A proline in a surface loop is the landmark of this site on the target, a bacterial SnoaL-like domain-containing protein. Aromatic and aliphatic side chains lie near it, with acidic residues at the edge of the site. The binder is a helical miniprotein of 83 residues. All structures and binding effects described here come from computation rather than measurement.

Target sequence: MKIELPEPLASYLAAEKITDTEVLERCFAKDATVRDEGQTYKGLEAIKSWKQASQAKYQYSIEPLSSSQEGQTVTLLARLTGNFPGSPVELSYTVVLVDDKIASLEIR

Starting binder sequence: GLTANERFVALVERLLAKASPAARARYKNRPPKKDNRFARAFYRSNGVDALPDDVLDEVDRAWDEMPESDDPDAVLAKLEKYL

Co-folded model of the target and the binder:
């Protein structure tokens, strides 16, 4: 089954193998936040640094398994397969959309 | 043969199988020790945080060391001593 996702989230996931962070400027709101591993990254520059650090440590692919949307909040369950120990794993993404941009992303 | 990752996962499964059902039930709500999102996901889906503290410390060490090690067999051998 194909999982349909709102455009900025679909674009963000499709760019997972791209080291160019230009895509993030199109997907995230200017003052967006990312919460990951107990840390909060606010604004495009912090989010780009967070993404680069994540990509430098492990190589992985993301497969959407299920999603739901209530209002502007999308909850996505995804399988990540990569070179980290214990692969594959499942992660939950909670995404809030504003004006067709990601305003906040939390990975758990 | 199995990859180092497959051997790691299999070893963790064996360690979990040794843990008593009562011990596992007691620890199921324990806060996770690792902040890394991939480790937390692995630990969550397999119940790794239910292991006894000394075993869990060794699983934590193995998880951290495997990607950085030029000798993953040695990393796994240390963990295997807890079977």
């Amino acid at each position: 089954m194909k999982i349909e996702l709102p455009e900025p989230l679909a674009s963000y996931l499709a760019a997972e193998k791209i080291t160019d962070t230009e895509v993030l400027e199109r997907c995230f709101a200017k003052d967006a936040t990312v919460r990951d591993e107990g840390q909060t990254y606010k604004g495009l520059e912090a989010i780009k640094s967070w993404k680069q650090a994540s990509q430098a440590k492990y190589q992985y692919s993301i497969e959407p398994l299920s999603s739901s949307q209530e209002g502007q909040t999308v909850t996505l369950l995804a399988r990540l397969t990569g070179n980290f120990p214990g692969s594959p794993v499942e992660l939950s993404y909670t995404v809030v959309l504003v004006d067709d941009k990601i305003a906040s992303l939390e990975i758990r | 043969g199995l990859t180092a990752n497959e051997r790691f996962v299999a070893l963790v499964e064996r360690l979990l199988a040794k843990a008593s059902p009562a011990a596992r039930a007691r620890y199921k709500n324990r806060p996770p020790k690792k902040d890394n999102r991939f480790a937390r996901a692995f630990y969550r889906s397999n119940g790794v945080d239910a292991l006894p503290d000394d075993v869990l410390d060794e699983v934590d060490r193995a998880w951290d060391e495997m990607p950085e090690s030029d000798d993953p067999d040695a990393v796994l051998a240390k963990l295997e001593k807890y079977l």

The proline is target Pro85, and binder Phe8, Trp63 and Pro67 gather around it. Binder Asn5, Val9 and Phe42 meet the same loop at Gly86. From the binder's third helix, Phe38 and Ala41 rest on hydrophobic target side chains, while Arg37 forms a salt bridge with target Asp36. Each step makes one or more swaps in the working design, meaning the best sequence so far, and is judged against it.

## Step 1: F38H/A41M/F42L

The prediction for F38H/A41M/F42L is that binding deteriorates sharply. In the working design, binder Phe38 lies against target Tyr58, Tyr60, Leu80 and Phe84, Ala41 against target Val89 and Leu91, and Phe42 against target Gly86. The variant cannot be placed reliably. Histidine may be too polar for its surroundings, or methionine too long, but the three swaps cannot be judged separately. All are discarded.

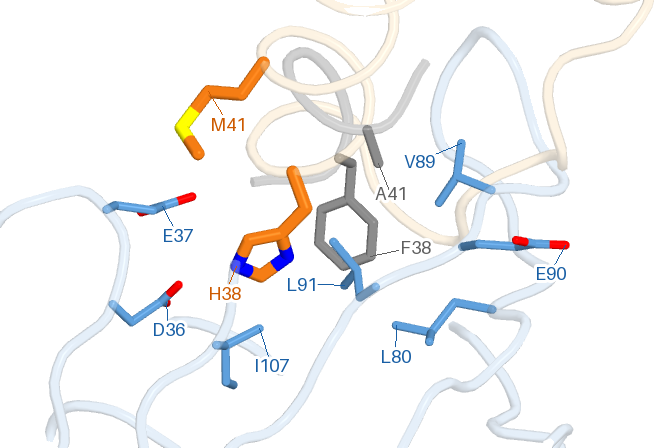
F38H and A41M, overlaid on the earlier pose, with old side chains in gray, new ones in orange and target residues, including Leu80, Val89 and Leu91, in blue. The close-ups each come from a single predicted structure, whose polar contacts are dashed; some don't hold up in repeat predictions, and the text doesn't count them.

## Step 2: V9N/N36Q/F38N

V9N/N36Q/F38N appears to impair predicted binding severely and is dropped. Binder Val9 ordinarily touches target Gly86, while binder Asn36 only grazes the target. No dependable complex emerges for the variant. Loss of the Phe38 ring is a plausible cause shared with step 1, although neither step isolates it.

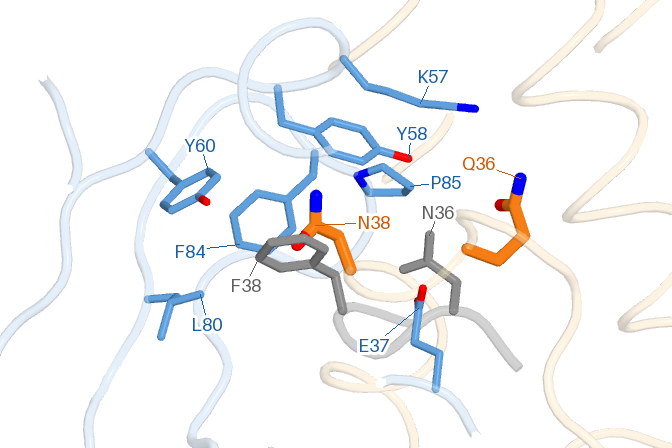
F38N and N36Q beside target Glu37, Tyr58, Tyr60, Leu80 and Phe84.

## Step 3: A10R/W63F/E80R

In the model, A10R/W63F/E80R seems to hurt binding badly, so the working design stands. Binder positions 10 and 80 make no lasting target contact before or after. Phe63 still meets target Tyr58 and Pro85, but it lacks the ring NH with which tryptophan hydrogen-bonds to the Pro85 backbone. Binder Arg37 also loses its packing against target Asp36. The missing bond may matter, though the added arginines could act indirectly.

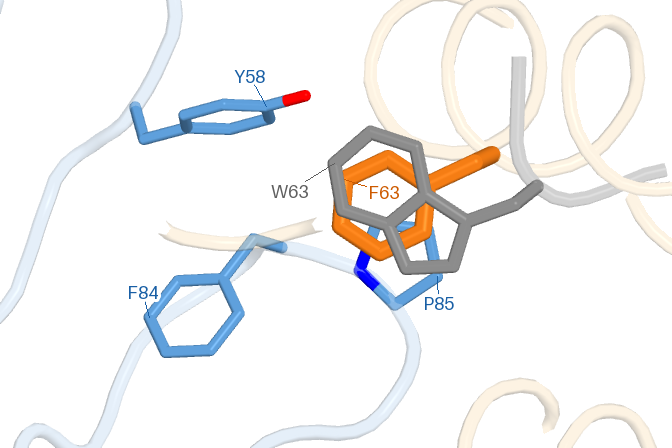
W63F beside target Tyr58, Phe84 and Pro85.

## Step 4: N5S

For predicted binding, N5S is harmful. Asn5, in the binder's first helix, hydrogen-bonds to the target backbone at Gly86 and Ser87, whereas the shorter serine reaches only Gly86. That reduced hold on the loop probably outweighs a new contact between binder Trp63 and target Phe84. The swap is not kept.

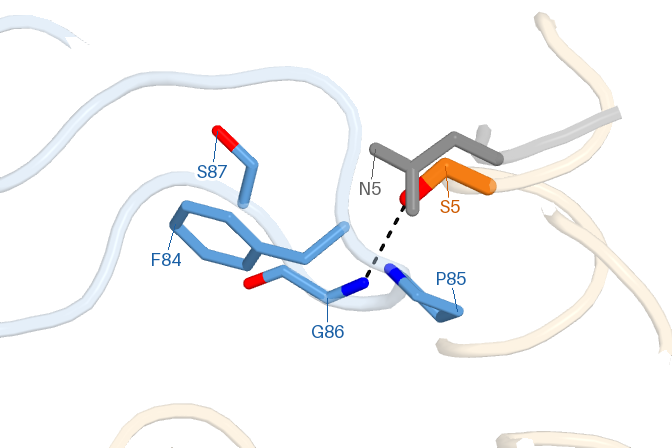
N5S beside the target loop from Phe84 to Ser87.

## Step 5: K34S

With K34S, computed binding improves, and the swap enters the working design. Neither lysine nor serine at this binder loop position has a steady target partner. Binder Trp63 gains contact with target Phe84, but it also does so in step 4, so the contacts do not explain the improvement.

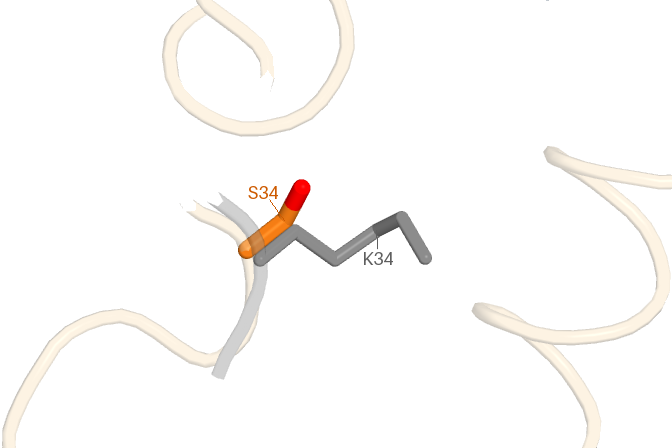
K34S, with no target residue near enough to draw.

## Step 6: L11A/D35F/N36S

L11A/D35F/N36S appears to weaken modelled binding greatly and is set aside. Binder Leu11 has no steady target contact, and the loop residues Asp35 and Asn36 only brush target Glu37, with Asn36 also near target Tyr58. The variant has no trustworthy placement. The swaps may disturb the binder's own fold or the loop leading into Arg37 and Phe38.

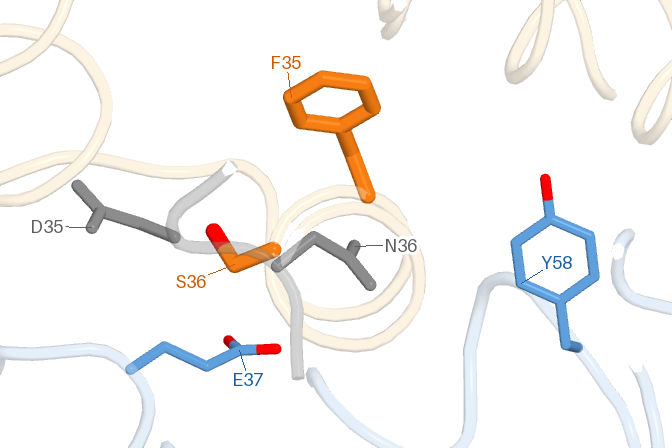
N36S and D35F near target Glu37 and Tyr58.

## Step 7: N5Y/D35K/P67V

N5Y/D35K/P67V seems to help predicted binding, and all three swaps are carried forward. Binder Tyr5 exchanges asparagine's hydrogen bonds to the target backbone for packing along target Asn83, Phe84 and Pro85. Val67 keeps proline's contacts with target Tyr58 and Pro85, and Lys35, like the aspartate before it, only skims target Glu37.

Elsewhere, binder Asn36 gains a hydrogen bond to target Tyr58, and binder Arg37 reaches target Ile107. The broad tyrosine ring and a positive charge near Glu37 are both reasonable contributors, but the gain belongs to the set.

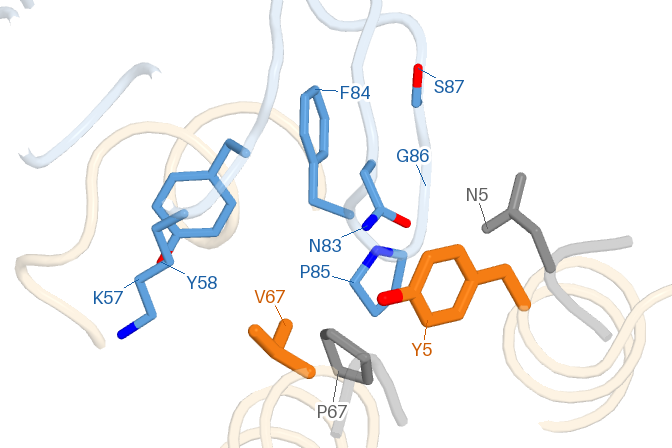
N5Y and P67V with target Lys57, Tyr58 and the loop from Asn83 to Ser87.

## Step 8: A41L/W63L/E68W

For computed binding, A41L/W63L/E68W is very harmful, leaving no credible bound arrangement, and it is rejected. Leucine at binder position 41 may crowd target Val89 and Leu91. Leu63 cannot supply tryptophan's hydrogen bond to target Pro85, and Trp68 cannot replace the salt bridge from binder Glu68 to target Lys57. Any of these could contribute.

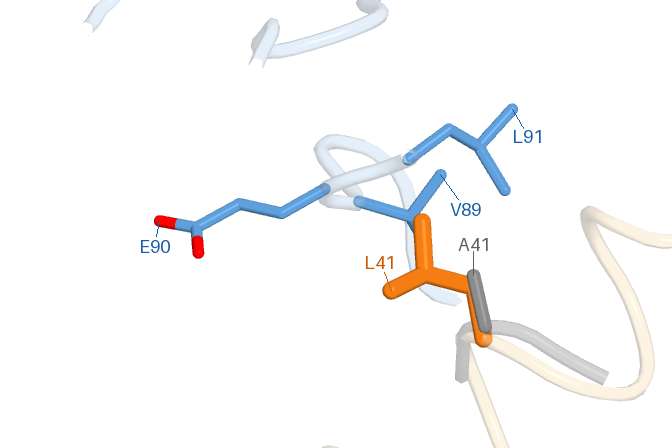
A41L, overlaid on the earlier pose, beside target Val89, Glu90 and Leu91.

## Step 9: A23D

With A23D, predicted binding holds steady. This position in the binder's second helix makes no sustained target contact with either side chain, which fits the result. A hydrogen bond appears between binder Tyr5 and target Asn83 without evident benefit, and Ala23 stays.

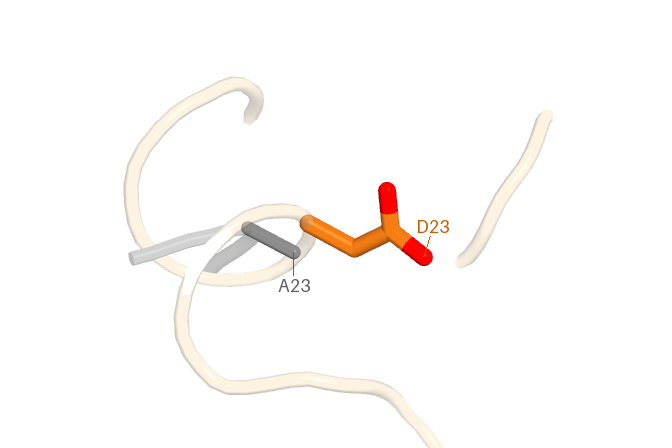
A23D, with no target residue within drawing range.

## Step 10: S45E

S45E appears to improve modelled binding and joins the working design. Ser45, in the binder's third helix, has no stable target contact. The longer glutamate lies against target Val89 and hydrogen-bonds to the backbone of target Glu90. This added reach seems to outweigh the cost of approaching the negative charge of Glu90.

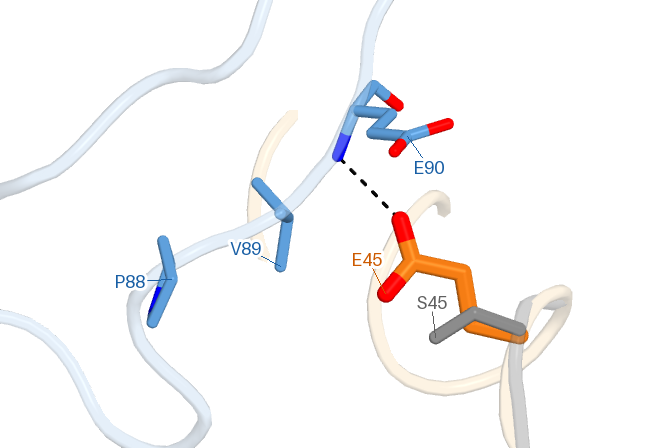
S45E beside target Pro88, Val89 and Glu90.

## Step 11: F8Y

F8Y seems to hurt predicted binding severely. Binder Phe8 rests on target Pro85, and adding just a hydroxyl leaves the complex without a reliable structure. There may be no room for the oxygen, or it may be buried without a hydrogen-bond partner. Because this swap comes alone, the sensitivity can be assigned to position 8, which keeps its phenylalanine.

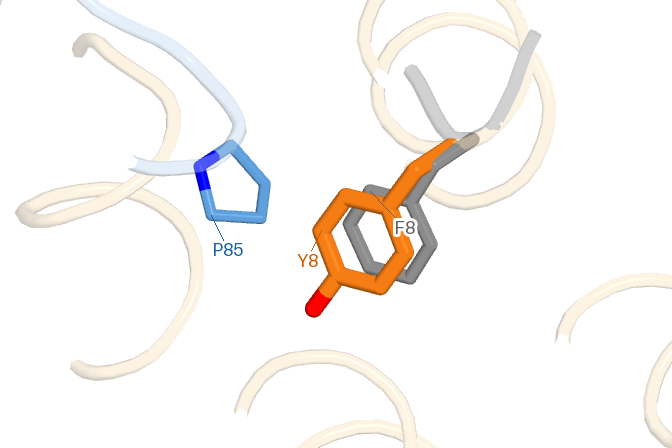
F8Y, overlaid on the earlier pose, next to target Pro85.

## Step 12: Y5L

For expected binding, Y5L is detrimental, and binder Tyr5 remains. Leucine still covers target Asn83, Phe84 and Pro85, but it cannot make the hydrogen bond that tyrosine now forms with Asn83. New packing of binder Val67 against target Phe84, and of binder Glu68 against target Lys57, does not compensate. Together with N5S, this suggests that position 5 benefits from both reach and hydrogen bonding.

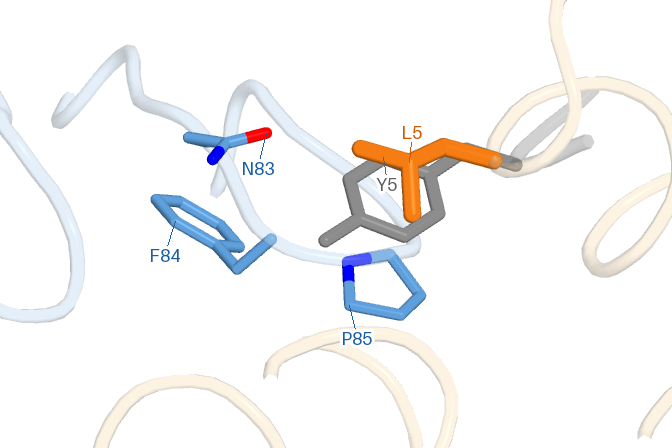
Y5L against target Asn83, Phe84 and Pro85.

## Step 13: K35N

The computed result for K35N is that binding stays about level, so Lys35 is retained. Both side chains lie against target Glu37 from the binder's loop. A positive charge therefore seems unnecessary here, which weakens the case that attraction to Glu37 drives the gain in step 7.

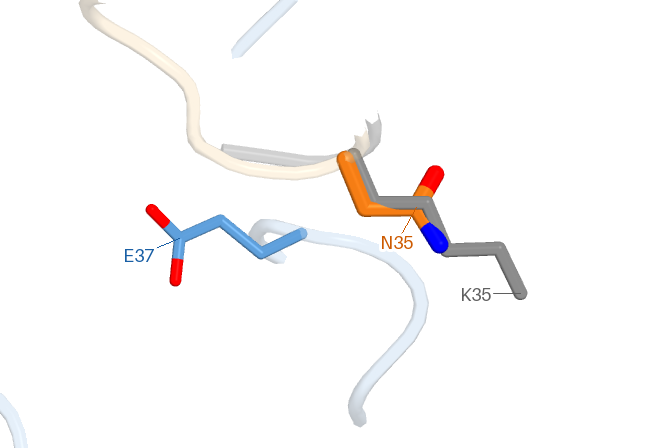
K35N next to target Glu37.

## Step 14: E45F

E45F appears to impair predicted binding and is not adopted. Phenylalanine finds no steady contact where glutamate meets target Val89 and Glu90. Binder Arg44 also loses its hydrogen bond to the Glu90 backbone, and binder Arg37 its salt bridge with target Glu37, although binder Val67 and Glu68 gain packing. A polar group able to bond to this target strand probably serves better than hydrophobic bulk.

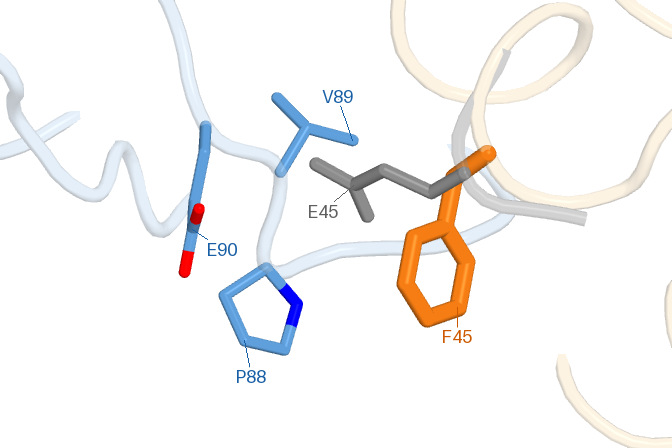
E45F near target Pro88, Val89 and Glu90.

## Step 15: Y5N/N36E/W63Y

Y5N/N36E/W63Y seems to damage modelled binding heavily and is discarded. The replaced binder residues hydrogen-bond to target Asn83, Tyr58 and the Pro85 backbone, respectively, and the variant yields no convincing complex. The starting design is placed on the target with Asn5, so suspicion leans toward the other swaps or the combination.

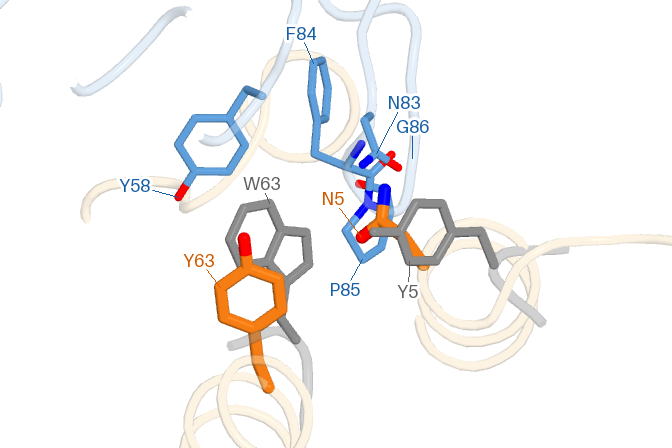
Y5N and W63Y, overlaid on the earlier pose, with target Tyr58 and the loop from Asn83 to Gly86.

## Step 16: E45Q

For predicted binding, E45Q is essentially inconsequential, and binder Glu45 stays. Glutamine preserves the packing against target Val89 and the bond to the Glu90 backbone while removing the like-charge pairing. Binder Arg37 adds packing against target Glu37. Across serine, glutamate, phenylalanine and glutamine, length combined with hydrogen bonding accounts for the results better than charge does.

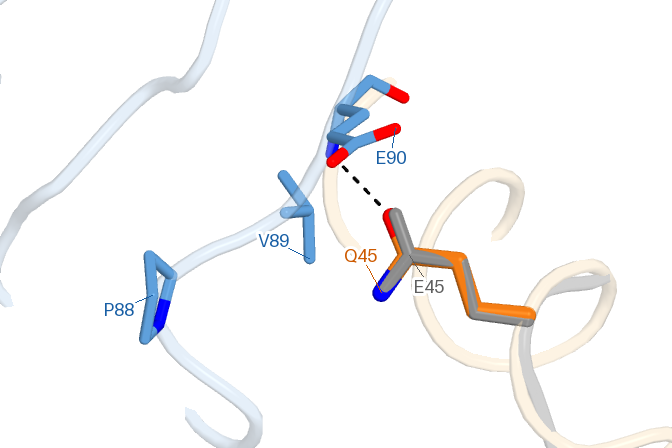
E45Q beside target Pro88, Val89 and Glu90.

## What the target wants

The best design is the one reached in step 10, carrying N5Y/K34S/D35K/S45E/P67V. Its predicted binding is far better than that of the start, and its interface is modelled with confidence.

Final binder sequence: GLTAYERFVALVERLLAKASPAARARYKNRPPKSKNRFARAFYRENGVDALPDDVLDEVDRAWDEMVESDDPDAVLAKLEKYL

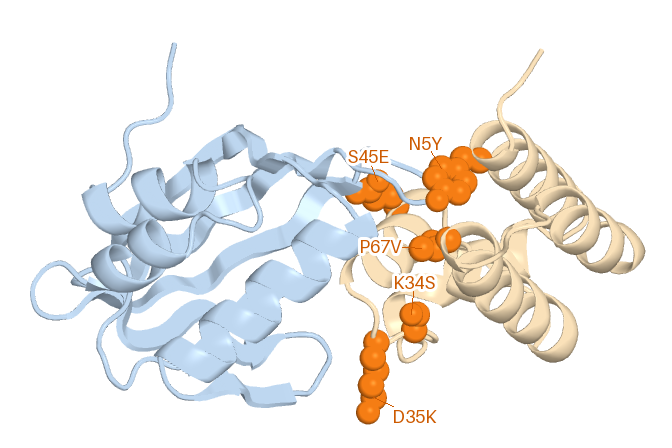
The final complex, with the target in pale blue, the binder in pale orange and side chains that differ from the start as orange spheres.

The predictions favor aromatic side chains around target Pro85. Single swaps support phenylalanine over tyrosine at binder position 8, and tyrosine over leucine at position 5, where it also bonds to target Asn83. Binder Trp63 adds packing and a bond to the Pro85 backbone, with Val67 alongside.

In the binder's third helix, the favored designs keep Phe38 against the target's hydrophobic cluster and a small Ala41 over target Val89 and Leu91. The evidence for these, as for Trp63, comes only from combined swaps. Binder Arg37, never itself swapped, pairs with target Asp36 and Glu37. Position 45 suits a long polar side chain, either glutamate or glutamine, that reaches the target Glu90 backbone. At the margins, binder Asn36 bonds to target Tyr58 and binder Glu68 pairs with target Lys57, while serine is preferred to lysine at binder position 34 for reasons the contacts leave open.

The predictions argue against a hydroxyl on binder Phe8, serine or leucine at position 5, and serine or phenylalanine at 45. They also disfavor combinations that make position 38 polar, enlarge position 41 or replace Trp63.